The target is a bacteriocin from Streptococcus, or possibly one domain of it.

Target sequence: MIKSNLYKKVYKIVYIIDFSELEQEPLFNNKFQEIGEWFTNSGKRWICSSILSPDDFKSYILKNVKITDGAKIKFFKDYFPISTNSEIEF

Starting nanobody, numbered sequentially along the chain: QVKLEESGGGLVQAGGSLRLSCAASGSTSSILLIGWFRQAPGKEREFVADINGGSGRTYYADSVKGRFTIYRDNYKNTVYLQMNSLKPEDTAVYYCNAFSSRRAAQYWGQGTQVTVSS

Structure prediction before any mutation:
């Protein structure tokens, strides 16, 4: 669930989730559609544009992706107008 | 807007090599990721490889790791996919794809056919 205040600017952040250290591809759950627009949602790297903060996005994914070793999952973000189109790990 | 033009597809025997090119034009400074997807007949389009426009960091699908190499020519706004040790299962239409984080949008090329005969 995403809540917005009337006075908050709505920015989308592009999140990249790197599962490359996992043995198997994680399963995409259709409920994930509720947190953003998914550009890649199969394989070992997923890309989502979301209005969730980095902490909320990361927490949501770690809670809802069925894996036992969340430490092997890496999270990256990029956003504009100040970004240089560089991935930033968080 | 970003426009993408692919080239380099063709027919090759198993074990052979091809190099695909994708030339990007237009508002290319907004591109976060540029790379390749492919679609074989009767299958869904699948990710192959991409490269970050700023950092140069690369990602590959497991099925192509060690055989395909993606790289860019910073001077020409062109991304290349070197495909080595080609297999019949690599037969597909290969599409260049660019993703702009700023616009939250994808851009696609027209596709180039790669056919690997046994």
């Amino acid at each position: 669930m995403i809540k917005s205040n009337l006075y908050k600017k709505v920015y989308k952040i592009v999140y990249i989730i790197d599962f490359s250290e996992l043995e198997q591809e994680p399963l995409f759950n259709n409920k994930f559609q509720e947190i953003g627009e998914w550009f890649t949602n199969s394989g070992k790297r997923w890309i989502c544009s979301s209005i969730l903060s980095p902490d909320d996005f990361k927490s949501y994914i770690l809670k809802n992706v069925k894996i036992t070793d969340g430490a092997k999952i890496k999270f990256f973000k990029d956003y504009f107008p100040i970004s240089t189109n560089s991935e930033i790990e968080f | 807007q970003v426009k993408l033009e692919e080239s380099g597809g063709g027919l090759v025997q198993a074990g052979g090599s091809l190099r695909l090119s994708c030339a990007a034009s237009g508002s290319t400074s907004s591109i976060l990721l540029i790379g390749w997807f492919r679609q074989a007949p009767g299958k869904e389009r699948e990710f192959v490889a991409d490269i970050n426009g700023g950092s140069g960091r690369t990602y590959y699908a497991d099925s192509v790791k060690g055989r395909f190499t993606i790289y860019r020519d910073n001077y020409k706004n062109t991304v290349y996919l070197q495909m080595n040790s080609l297999k019949p299962e690599d037969t597909a239409v290969y599409y260049c794809n660019a993703f702009s984080s700023r616009r939250a949008a994808q851009y696609w090329g027209q596709g180039t056919q790669v056919t690997v005969s046994s």

All structures and binding effects here are computed estimates that still need testing at the bench.

The first candidate paired I31M in CDR1 with R57I in CDR2, and the model predicted impaired binding. The second swap removed a positive charge, but neither design settled into a reliable pose, so contacts could not explain the drop. The starting design remained the parent, the design each new candidate had to beat.

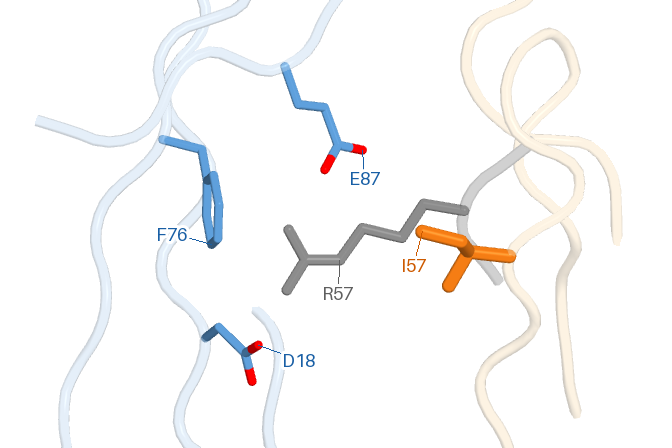
R57I near target D18, F76 and E87, with the old side chain gray, the new one orange and target residues blue. Throughout, dashed lines are the polar contacts of just the one model drawn; the description keeps to bonds found in a majority of the models.

With I31V and the CDR3 swap S101F, the next candidate was expected to fall short of the parent. One side chain shrank and the other became aromatic, but the pose stayed uncertain and both swaps were dropped.

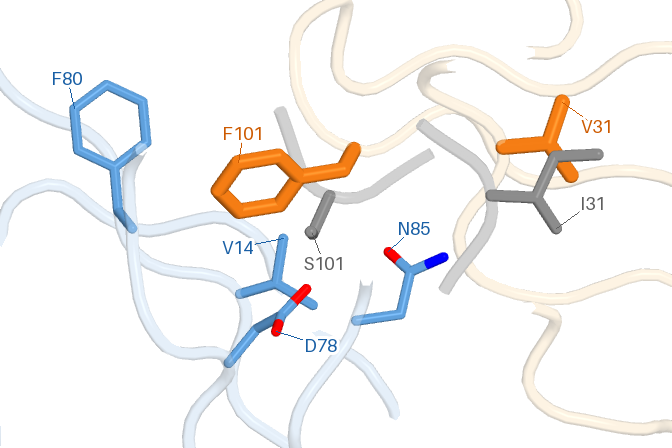
I31V and S101F near target V14, D78, F80 and N85.

For L33I in CDR1 plus S101M, the computed outcome was negative for binding. Again there was no trustworthy placement to interpret, and the parent stayed.

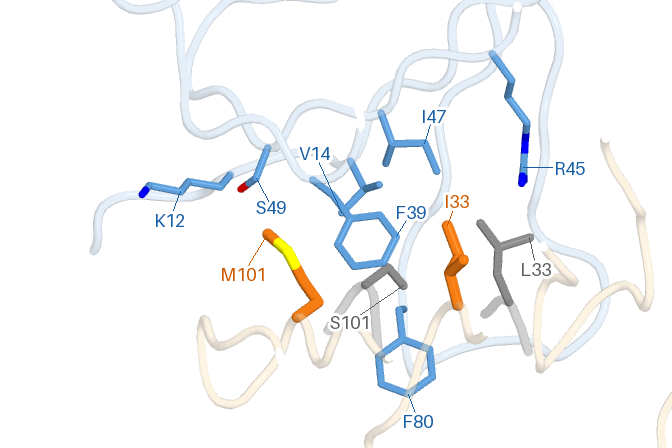
L33I and S101M near target V14, F39, I47 and F80.

L32H and L33F, both in CDR1, left the nanobody a far stronger predicted binder. A well-defined pose appeared. H32 lay against the target's V14, D78 and F80 and hydrogen-bonded to D78, while F33 rested on target I16 and I47. A polar ring beside an acid and a greasy ring on hydrophobic strand residues both made chemical sense, though neither could claim the credit alone. This became the parent.

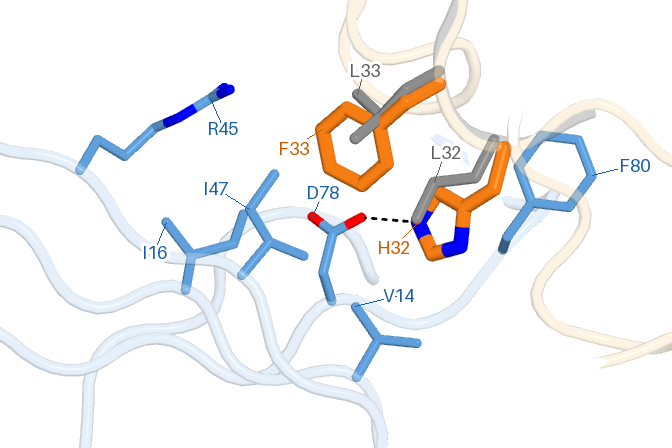
L32H and L33F near target V14, I16, D78 and F80, with the old binder laid onto the new pose.

Modelling H32L with F33Y gave sharply impaired binding. Leucine kept target V14 and F80 but lost D78. Tyrosine hydrogen-bonded to target E87 and traded I16 for F39, while the binder's Y59 lost its bond to the backbone of target R45. The new hydrogen bond apparently could not repay those losses, and the candidate was discarded.

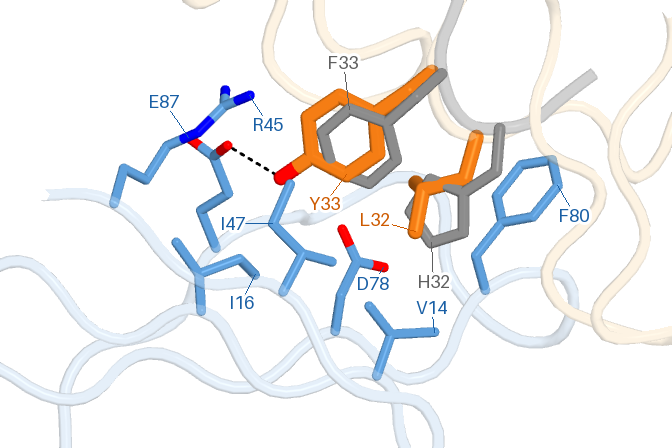
H32L and F33Y near target V14, I16, I47, D78 and E87.

Given D50F in CDR2, the nanobody was expected to bind far less well than the parent. D50 had formed a salt bridge with the target's R45. Phenylalanine brought bulk without the matching charge, which may explain why the model could no longer place the binder reliably. The aspartate stayed.

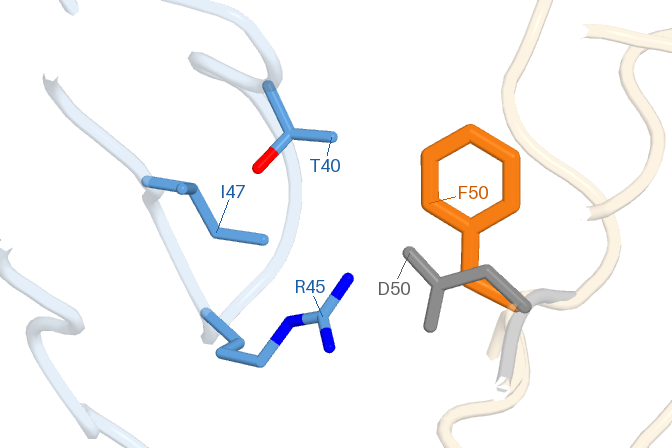
D50F near target T40, R45 and I47, with the variant laid onto the parent's pose.

The computed effect of F99Y and S100D, both in CDR3, was positive for binding. Position 99 leaned on the target's F39 before and after, and position 100 had no consistent partner either way. The contacts therefore did not reveal what the added hydroxyl or charge contributed. Both swaps went into the new parent.

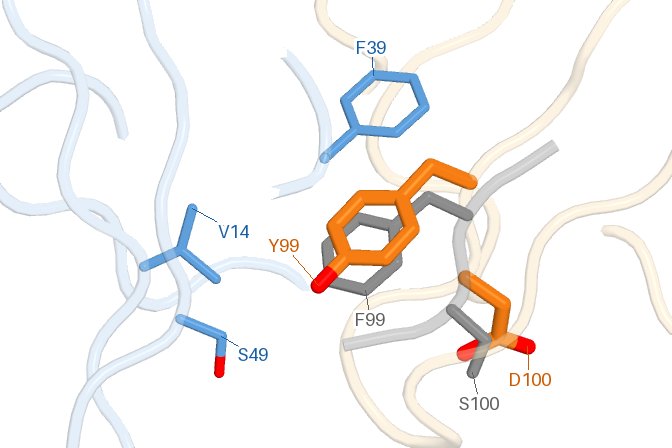
F99Y and S100D near target V14, F39 and S49.

Y59N in CDR2 and Y99L made for a weaker predicted binder. N59 still touched the target's R45 but lacked tyrosine's bond to its backbone. L99 reached target E37 and S49 as well as F39, and the binder's F33 and F37 gained contacts, but its S55 let go of target S86 and E87. The extra packing seemed a poor trade for hydrogen bonds, and the parent stood.

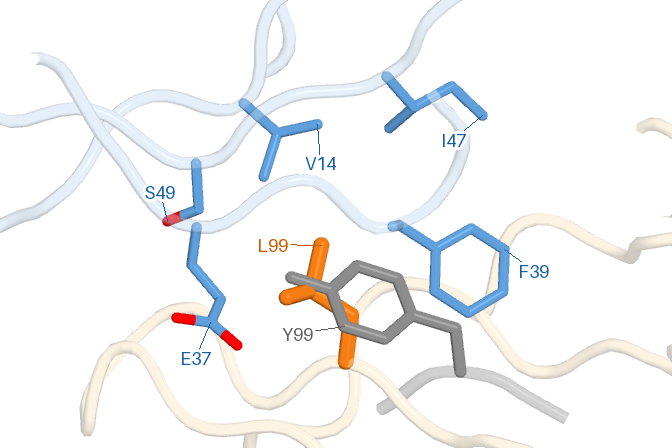
Y99L near target E37, F39 and S49.

The model returned impaired binding for H32L with I34M in CDR1. Leucine covered the same target residues as histidine, V14, D78 and F80, but could not supply the parent's hydrogen bonds to D78 and the F80 backbone. Position 34 had no steady contact in either form, making those bonds the likelier cause. Neither swap was kept.

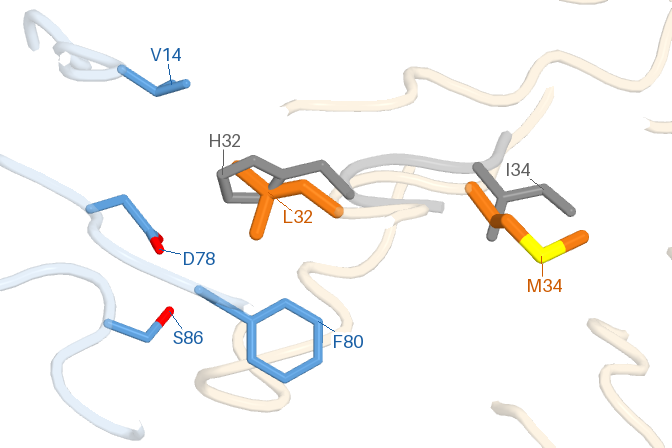
H32L and I34M near target V14, D78, F80 and S86.

With Y99I and R103G in CDR3, the candidate was expected to trail the parent badly. I99 still met the target's F39, and G103 merely grazed the surface where arginine had made no lasting contact. Elsewhere, the binder's F33 lost target F39, and its N52 and S55 lost their bonds to target S86. The CDR3 changes may have unsettled the other loops, and both were dropped.

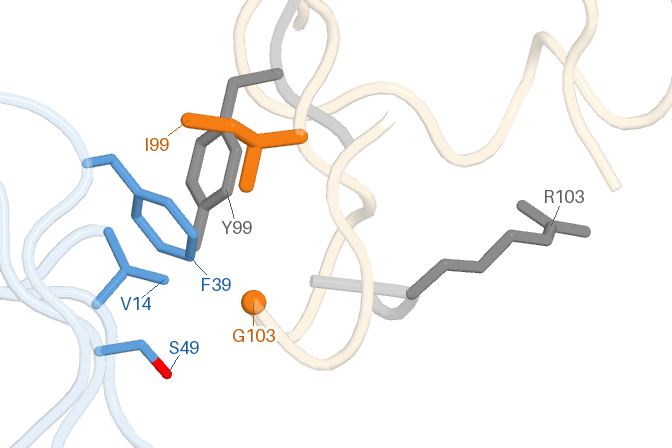
Y99I and R103G near target V14, F39 and S49.

H32L alongside S101A computed as negative for binding. Serine and alanine at 101 both only brushed the target's V14, F80 and P81. Leucine again kept the packing at 32 while giving up both hydrogen bonds, suggesting that filling the space was not enough. The parent was unchanged.

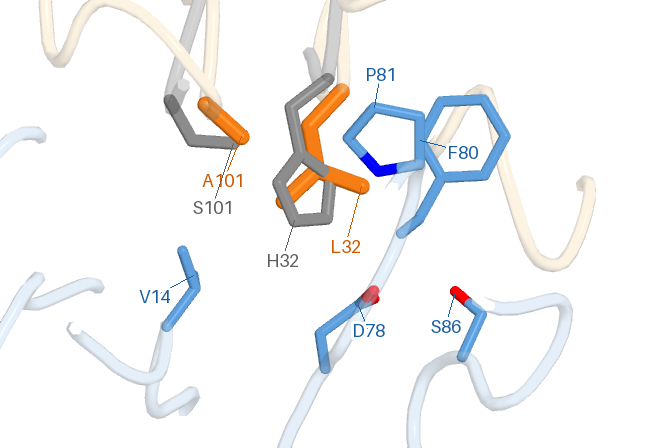
H32L and S101A near target V14, D78, F80 and P81.

Y99F and S101A left a weaker binder in the prediction. F99 added target S49 to its contact with F39, while A101 stayed marginal. The binder's F47 and Q106 found new contacts, but its S55 lost target S86 and E87. Losing that loop may have outweighed the gains, and the candidate was set aside.

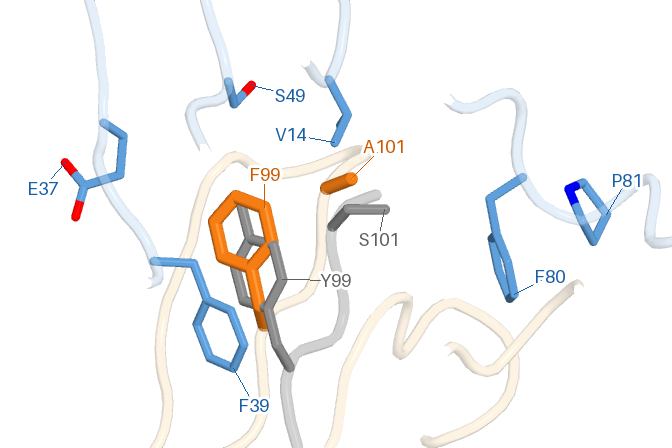
Y99F and S101A near target V14, F39, S49 and F80.

For Y59W alone, the model predicted improved binding. Tyrosine had packed on the target's R45 and bonded to its backbone. Tryptophan gave up that bond but spread across target D18, S20 and R45, so its broader ring probably more than covered the cost. W59 was carried forward in the new parent.

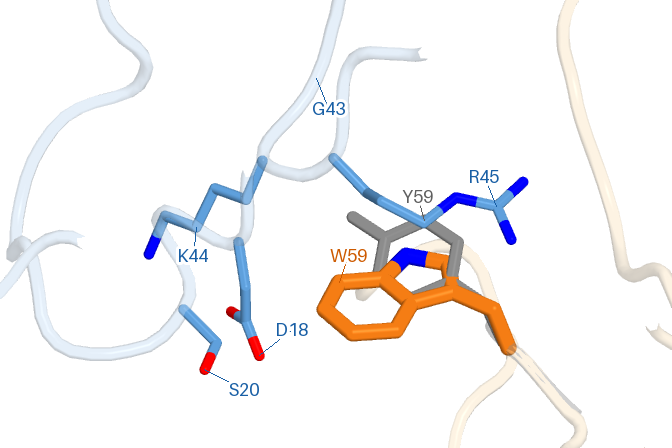
Y59W near target D18, S20 and R45.

Given D50N, binding was expected to fall far below the parent's. The salt bridge to target R45 vanished, leaving only a glancing touch on target I47, and the binder's N52 stopped packing on target E87. Because asparagine is nearly aspartate's shape, this pointed to the negative charge as what mattered. D50 was retained.

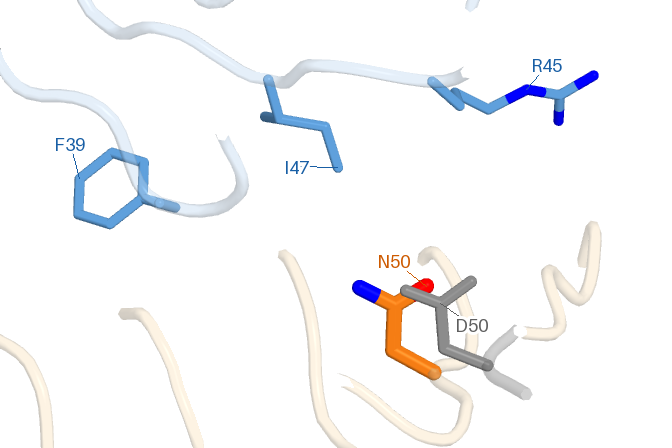
D50N near target F39, R45 and I47.

The computed outcome of H32I with N52A in CDR2 was strongly negative. In the parent, N52 hydrogen-bonded to the target's D78, S86 and E87, and H32 also held D78. Neither replacement side chain could make such bonds, a plausible reason why no dependable pose remained. Both swaps were rejected.

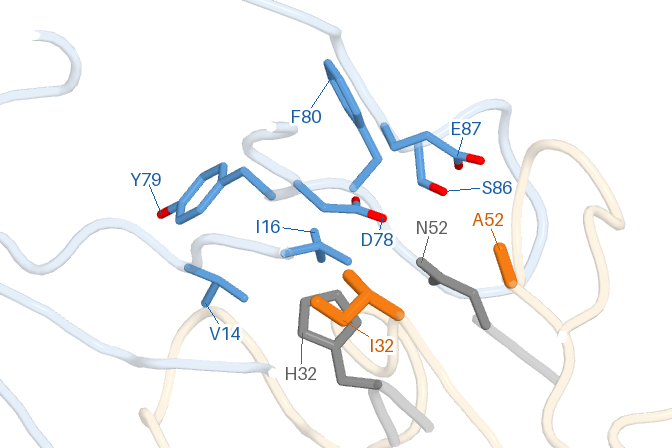
H32I and N52A near target D78, F80, S86 and E87.

Y99F by itself left the nanobody a much weaker predicted binder. The ring kept target F39 and added S49, but the binder's S30 lost target P81 and its H32 lost F80, despite new contacts elsewhere. This isolated the tyrosine hydroxyl as important in this parent. With no hydrogen bond to the target evident, it may have helped position the binder's loops. Y99 stayed.

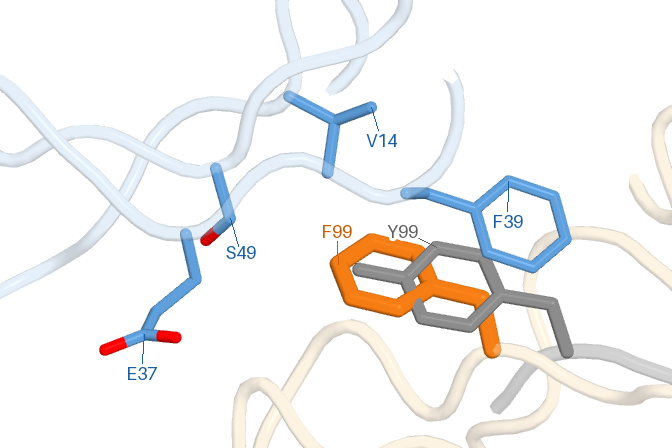
Y99F near target V14, E37, F39 and S49.

The model's verdict on F33Y with Y99F was heavily impaired binding. F99 kept the target's F39. Y33 kept target I47 and bonded to E87 but lost I16 and F39, while the binder's N52 and S55 lost their bonds to target S86. Since Y99F was already costly alone, tyrosine's share of the blame was unclear. The parent held.

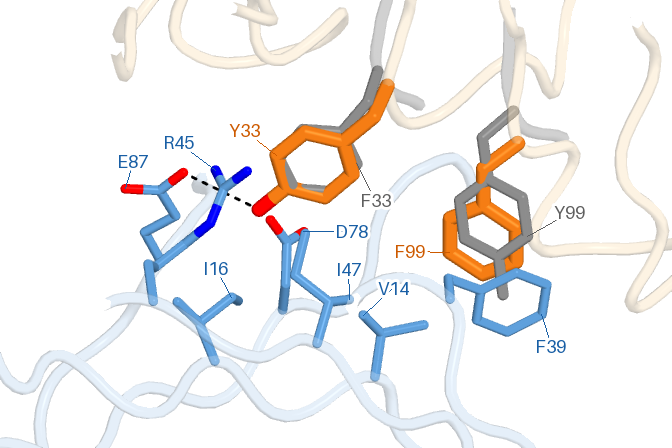
F33Y and Y99F near target I16, F39, I47 and E87.

With S55E in CDR2, the candidate was expected to fall far short of the parent. S55 had nestled against the target's E87, hydrogen-bonding to it and, through the backbone, to target S86. A longer, negative side chain would likely crowd and repel E87, and the pose became uncertain. The swap was dropped.

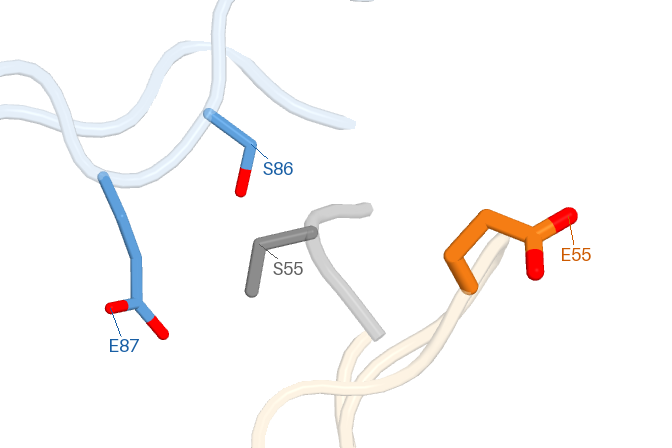
S55E near target S86 and E87, with the variant laid onto the parent's pose.

The best design overall carried L32H, L33F, Y59W, F99Y and S100D. It had a confidently modelled interface and was predicted to bind far better than the start.

Final sequence: QVKLEESGGGLVQAGGSLRLSCAASGSTSSIHFIGWFRQAPGKEREFVADINGGSGRTWYADSVKGRFTIYRDNYKNTVYLQMNSLKPEDTAVYYCNAYDSRRAAQYWGQGTQVTVSS

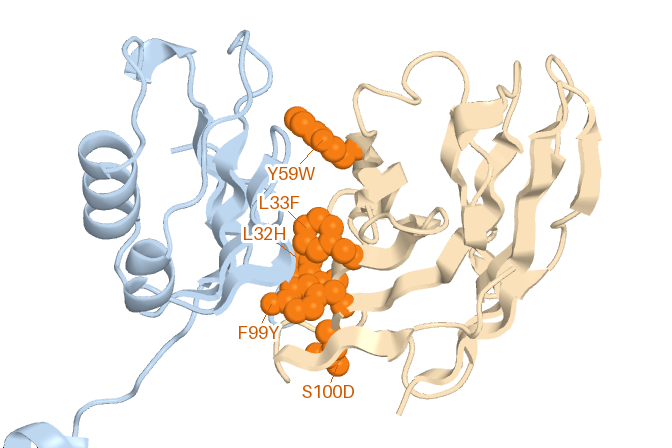
The final complex, with the target pale blue, the binder pale orange and side chains that differ from the start as orange spheres.

The predictions favor a binder that lays aromatic rings on this target's strands and surrounds them with well-matched polar groups. Phenylalanine at binder position 33 covers target I16, F39 and I47, tyrosine at 99 leans on F39, and tryptophan at 59 spans D18, S20 and R45. Histidine at 32 both packs and hydrogen-bonds at target D78 and F80. Position 50 calls for a negative charge facing target R45, while small polar residues, the binder's N52 and S55, hold the target's S86 and E87. The binder's R57 and D62 add modelled salt bridges to target E87 and K44, though neither was tested alone.

The same predictions argue against neutralizing position 50, putting an acid at 55 or removing the hydroxyl at 99. Aliphatic residues at 32 or 99 and tyrosine at 33 also look unfavorable, although those swaps were only tried in pairs. New contacts deserve caution whenever they come at the expense of the hydrogen bonds to target D78, S86 and E87.